The starting design was a nanobody (VHH) that sat against a bacterial DUF2442 domain-containing protein, using all three of its CDR loops and a little of its framework.

Starting nanobody: QVQLVESGGGLVQAGGSLRLSCAASGITSSIVNMGWYRQAPGKERELVAGISRRSGYTYYADSVKGRFTISRDNAKNTVYLQMNSLKPEDTAVYYCAAQSSDDWDDLYWGQGTQVTVSS

Target, possibly one domain of the full protein: MNPRVKDVKPNQDYTITLTFDNNEVKIFDMKPYLNKGIFEELNDINLFNTVKPFLGSIQWKNGQDLCPDTLYLDSKSLTKVSS

Residues are numbered sequentially along each chain, not by an antibody scheme. All structures and effects on binding described here came from calculation rather than experiment.

The binder's N33, S52 and Y57 rested on the target's strand residue F54, while binder L47 and Y59 covered the neighboring loop residue L55. In CDR2, S52 and S55 hydrogen-bonded to target D65, and R54 reached target I38, N62 and G63. CDR1 hydrogen-bonded to target Q59. In CDR3, W104 lay across target K52, Q59, W60 and K61, and D105 formed a salt bridge with K52. Each mutant was made from the best design so far and compared with it.

The first mutant paired S52Y in CDR2 with S101H in CDR3, and was predicted to weaken binding. Binder S52 had touched target F54 and hydrogen-bonded to D65, while S101 had rested on target K61. The mutant could not be placed reliably on the target. Larger side chains may have crowded the interface, but neither substitution could be blamed separately.

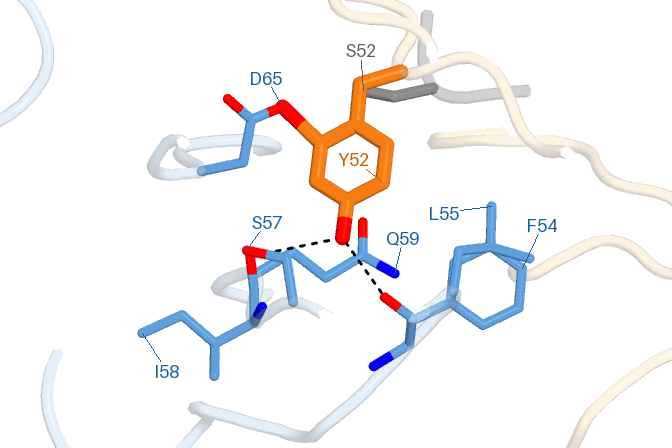
S52Y beside target F54, L55 and D65, with the old side chain in gray, the new one in orange and target residues in blue. These views use one predicted model apiece and draw its polar contacts as dashes; the discussion ignores those that don't recur across predictions.

Y59I, in CDR2, was inferior by the score. The tyrosine had lain against target L55, and with isoleucine the model found no dependable binding arrangement. In these surroundings, the shorter side chain may have left that leucine poorly covered.

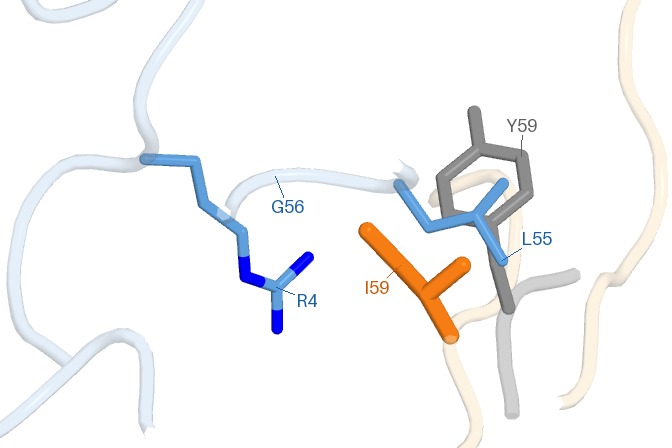
Y59I with target R4, L55 and G56.

S55E, also in CDR2, was predicted to weaken binding greatly. The serine had hydrogen-bonded to target D65, and without it the complex became uncertain. Glutamate would replace a small hydrogen-bond donor with a longer, negative side chain beside an aspartate.

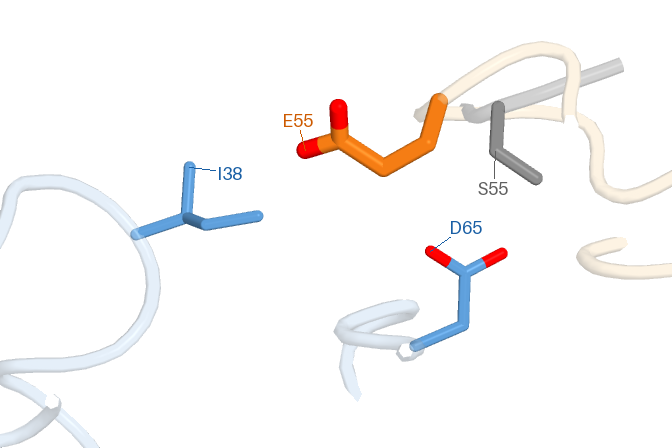
S55E with target I38 and D65.

S55K put the opposite charge at that position and was far inferior by the score. Lysine could in principle pair with target D65, yet again no reliable complex emerged. Since both charges fared badly, the site probably depended on serine's small size and the placement of its hydroxyl.

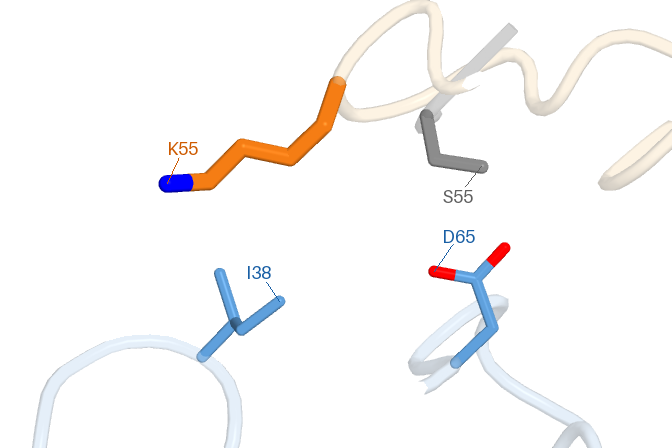
S55K with target I38 and D65.

The next mutant combined Y57R in CDR2 with Q99N and S101H in CDR3, and was predicted to strengthen binding. Binder Y57 had touched target F54 and P68 and hydrogen-bonded to the L55 backbone. Arginine instead lay against C67 and made a salt bridge with D65, a natural partner for its positive charge. Binder H101 kept the contact with target K61 and added a hydrogen bond to N62, while N99, like the glutamine, only grazed K52.

Elsewhere, binder Y59 gained contact with target F54 and S57 and a hydrogen bond to D65. Binder V32 lost its hydrogen bond to Q59, and D105 lost its salt bridge. The gain could not be assigned to one substitution, and all three were carried forward.

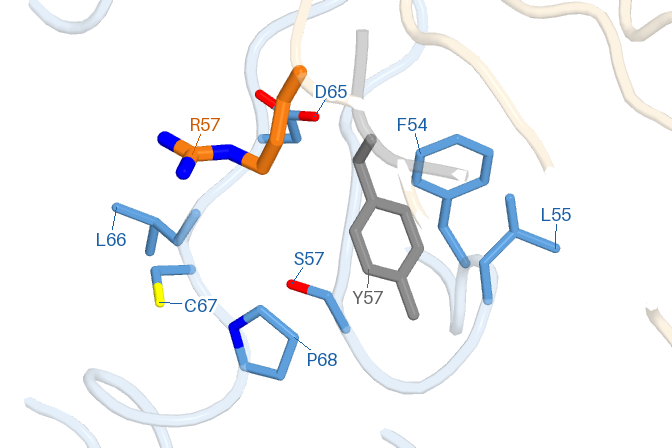
Y57R with target F54, L55, D65, C67 and P68.

S52Y, together with D103Y and W104Q in CDR3, was far inferior by the score. Binder S52 had by now been hydrogen-bonding to target Q59, W104 had spanned the surface from T50 to K61, and D103 had had no lasting partner. The mutant's position on the target was unresolved, so the contacts could not identify the cause.

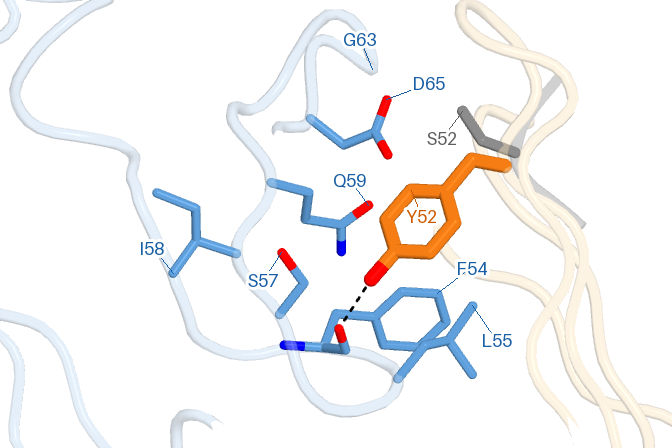
S52Y with target F54, L55, Q59 and D65.

R57Y and H101S restored two original residues, alongside D106G in CDR3, and this mutant was predicted to weaken binding. The tyrosine touched target P68 but gave up arginine's salt bridge to D65, and the serine kept K61 but lost N62. Binder G106 merely brushed target K52, where the aspartate had made no stable contact. Binder Y59 also lost its contacts with F54, S57 and D65. This supported the value of R57 and H101, though it isolated neither.

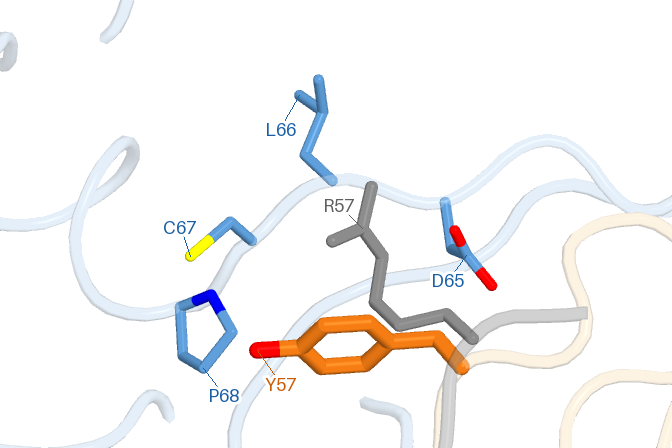
R57Y with target D65, L66, C67 and P68.

S52Y and Y59I were then made together, and the mutant was superior by the score. Binder Y52 traded serine's hydrogen bond to target Q59 for one to the F54 backbone, and lay against L55 and D65. Binder I59 kept only P68 from the tyrosine's broad set of contacts. Framework Y37 gained contact with target L55, and binder R53 and N99 formed hydrogen bonds to target N62 and Q59, respectively, while V32 and H101 lost some packing.

Each substitution had appeared in an inferior mutant before. One plausible reading is that shrinking position 59 made room for a ring at 52, which took over contact with L55 and D65, although the substitutions adopted earlier may also have mattered. Both were kept.

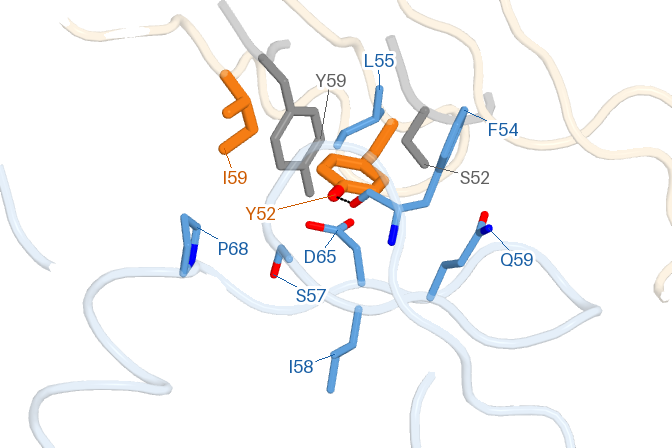
S52Y and Y59I with target F54, L55, S57, D65 and P68.

L107F, in CDR3, was inferior by the score. Leucine and phenylalanine both rested on target F54, so the contacts did not explain the difference. The flexible leucine may simply have fitted better than a rigid ring.

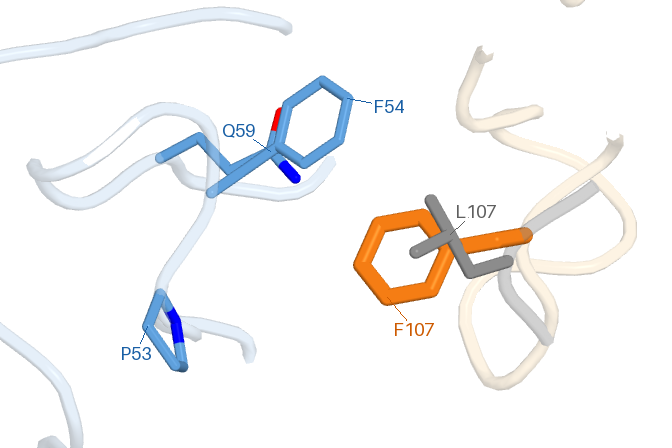
L107F with target P53, F54 and Q59.

W104Q, made alone, was predicted to strengthen binding. Glutamine kept the backbone hydrogen bond to target K52 and touched T50, but gave up tryptophan's hydrogen bond to T50 and its packing against K52, Q59, W60 and K61. Meanwhile binder Y52 gained a hydrogen bond to the target's S57 backbone, I59 reached G56, and V32 reached G63. Hydrogen bonds from binder R53 and H101 to N62, and from N99 to Q59, disappeared.

A smaller, polar side chain may have suited this lysine-rich edge and let CDR2 settle more closely. W104Q joined the best design so far, despite having been part of a much poorer mutant earlier.

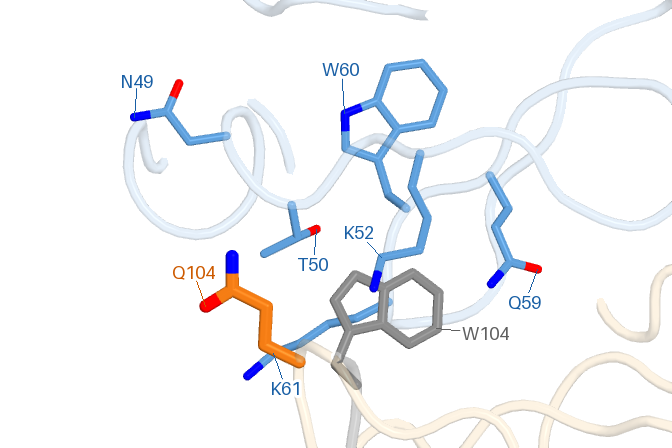
W104Q with target T50, K52, Q59, W60 and K61.

R54S and R57M in CDR2, combined with L107I, were predicted to weaken binding sharply. Binder R54 had formed a salt bridge with target E41, hydrogen-bonded to the N62 backbone and touched I38 and G63. Binder R57 had paired with D65, and L107 had rested on F54. No trustworthy complex remained. Removing both salt bridges was a likely cause, though a contribution from L107I could not be excluded.

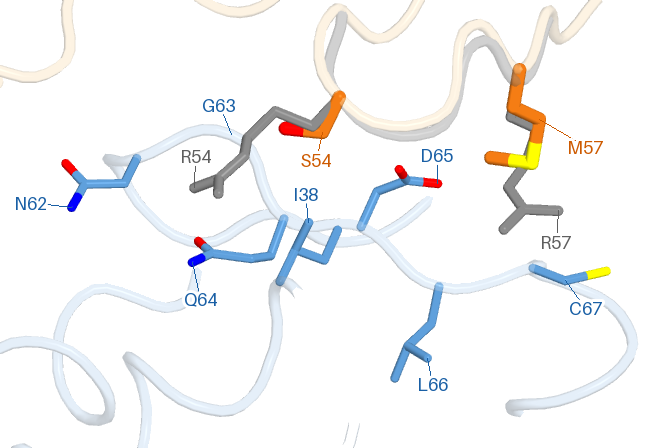
R54S and R57M, overlaid on the earlier design's pose, with target I38, N62, D65 and C67.

The mutant carrying R54M, I59S and N99S was far inferior by the score, and its placement was uncertain. Methionine retained much of arginine's length but could not make the salt bridge to target E41. Serine at 59 offered little nonpolar surface for target G56 and P68. At 99, it shortened a side chain that had touched target F54 and Q59 and hydrogen-bonded to the K61 backbone. Any of these could have contributed.

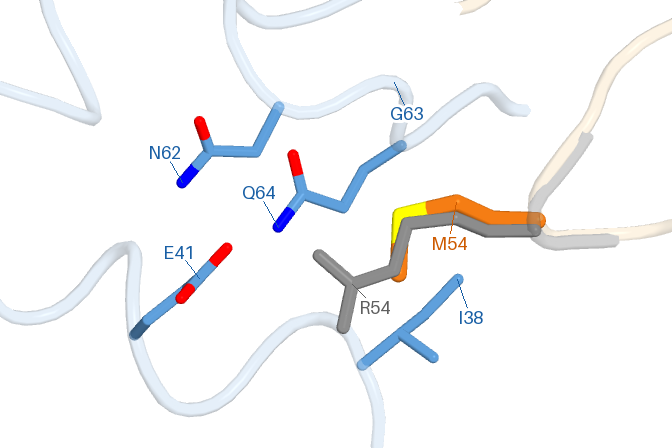
R54M with target I38, E41, N62 and G63.

R54K with N99Y was predicted to weaken binding substantially. Again the model could not settle on a complex. Lysine preserved the charge but lacked arginine's broad guanidinium group, which may have been needed to reach both target E41 and the N62 backbone. Alternatively, tyrosine may have been too large for the space beside target F54 and Q59.

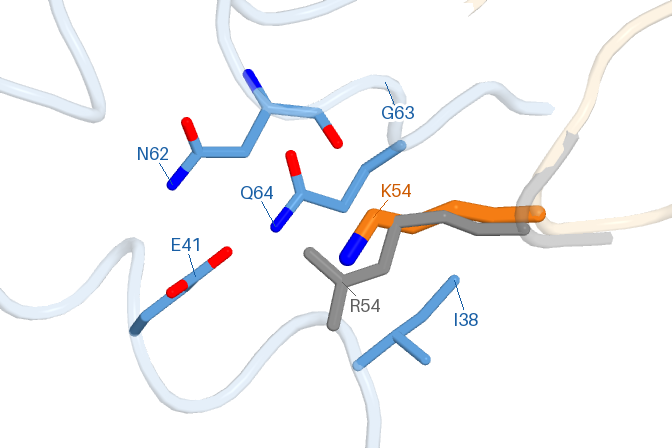
R54K with target I38, E41, N62 and G63.

G35T in CDR1 and I51L in CDR2 gave a mutant far inferior by the score. Both original residues had only skimmed target L55. Threonine lightly touched F54 and L55, and leucine had no consistent contact. Their neighbors changed more: binder Y37 and Y52 lost hydrogen bonds to the target backbone at L55 and S57, respectively, and Y52 shifted from L55 toward F54 and Q59 as I59 picked up L55. Positions 35 and 51 therefore may have helped by positioning other side chains.

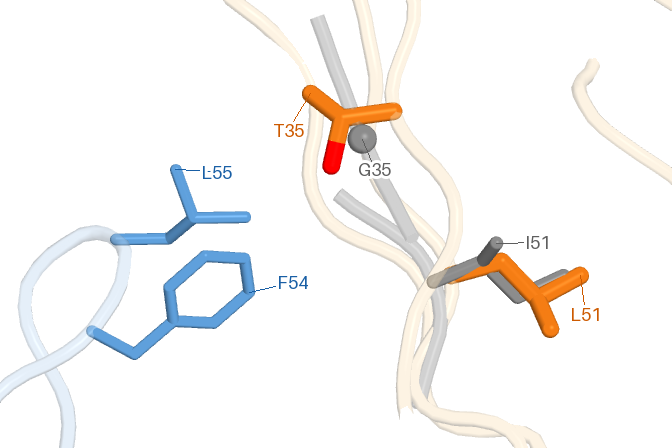
G35T and I51L with target F54 and L55.

S100Y, in CDR3, was predicted to weaken binding markedly. Serine had hardly touched target K61, and tyrosine found no regular partner. Binder H101 regained its hydrogen bond to target N62, but Y52 and N99 lost theirs to the target backbone, and I59 left G56. The effect was presumably indirect, perhaps through a change in loop shape.

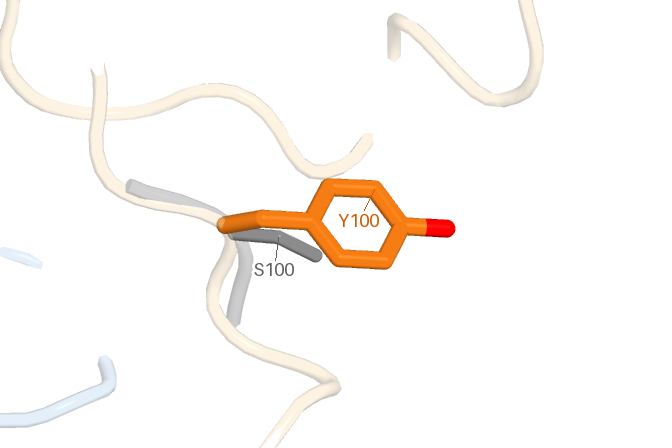
S100Y, with no target residue near enough to be drawn.

S55R, R57Y and N99Q together were far inferior by the score, with no reliable placement on the target. The substitutions removed both the serine that hydrogen-bonded to target D65 and the arginine that paired with it, and lengthened the side chain beside F54, Q59 and K61. The outcome agreed with the earlier results for long side chains at 55, without isolating that substitution.

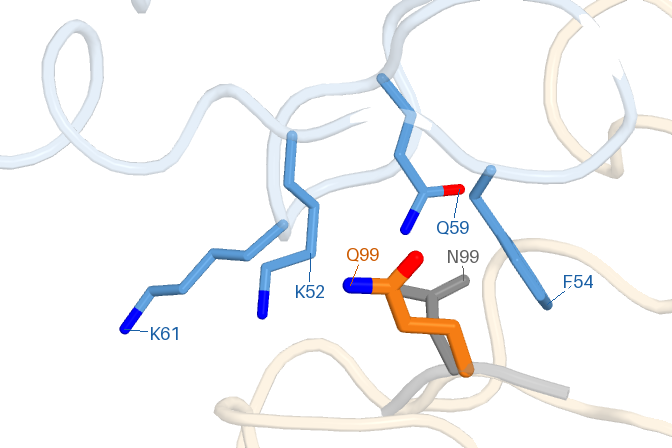
N99Q, overlaid on the earlier design's pose, with target K52, F54, Q59 and K61.

The best design overall was the one obtained with W104Q, carrying S52Y, Y57R, Y59I, Q99N, S101H and W104Q. It was far superior to the start by the score, and its interface was modelled with confidence.

Final nanobody: QVQLVESGGGLVQAGGSLRLSCAASGITSSIVNMGWYRQAPGKERELVAGIYRRSGRTIYADSVKGRFTISRDNAKNTVYLQMNSLKPEDTAVYYCAANSHDDQDDLYWGQGTQVTVSS

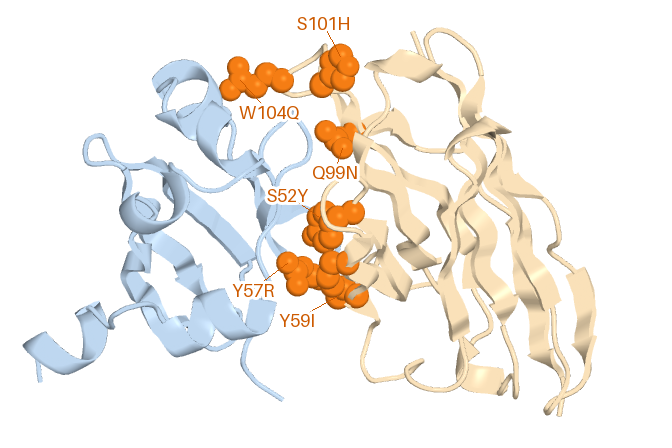
The whole final complex, with the target in pale blue, the binder in pale orange and side chains that differ from the start as orange spheres.

The predictions favored a binder that enclosed the target's hydrophobic F54 and L55, using N33, Y37, L47, Y52, A97, N99 and L107, with both tyrosines also hydrogen-bonding to the target backbone. Tyrosine at binder position 52 was favored in partnership with the smaller isoleucine at 59. For the target's acidic residues, the preferred arrangement placed arginine at binder 54 against E41, and arginine at 57 with a small serine at 55 against D65, although the arginines were only tested alongside other substitutions. In CDR3, the favored design had asparagine at 99 and histidine at 101 near target K61 and N62, and glutamine rather than tryptophan at 104 beside T50 and K52.

The predictions argued against long, charged side chains at binder 55, phenylalanine at 107, tyrosine at 100, and replacing the arginines. They also favored leaving G35 and I51 in place, even though that pair made almost no direct contact with the target.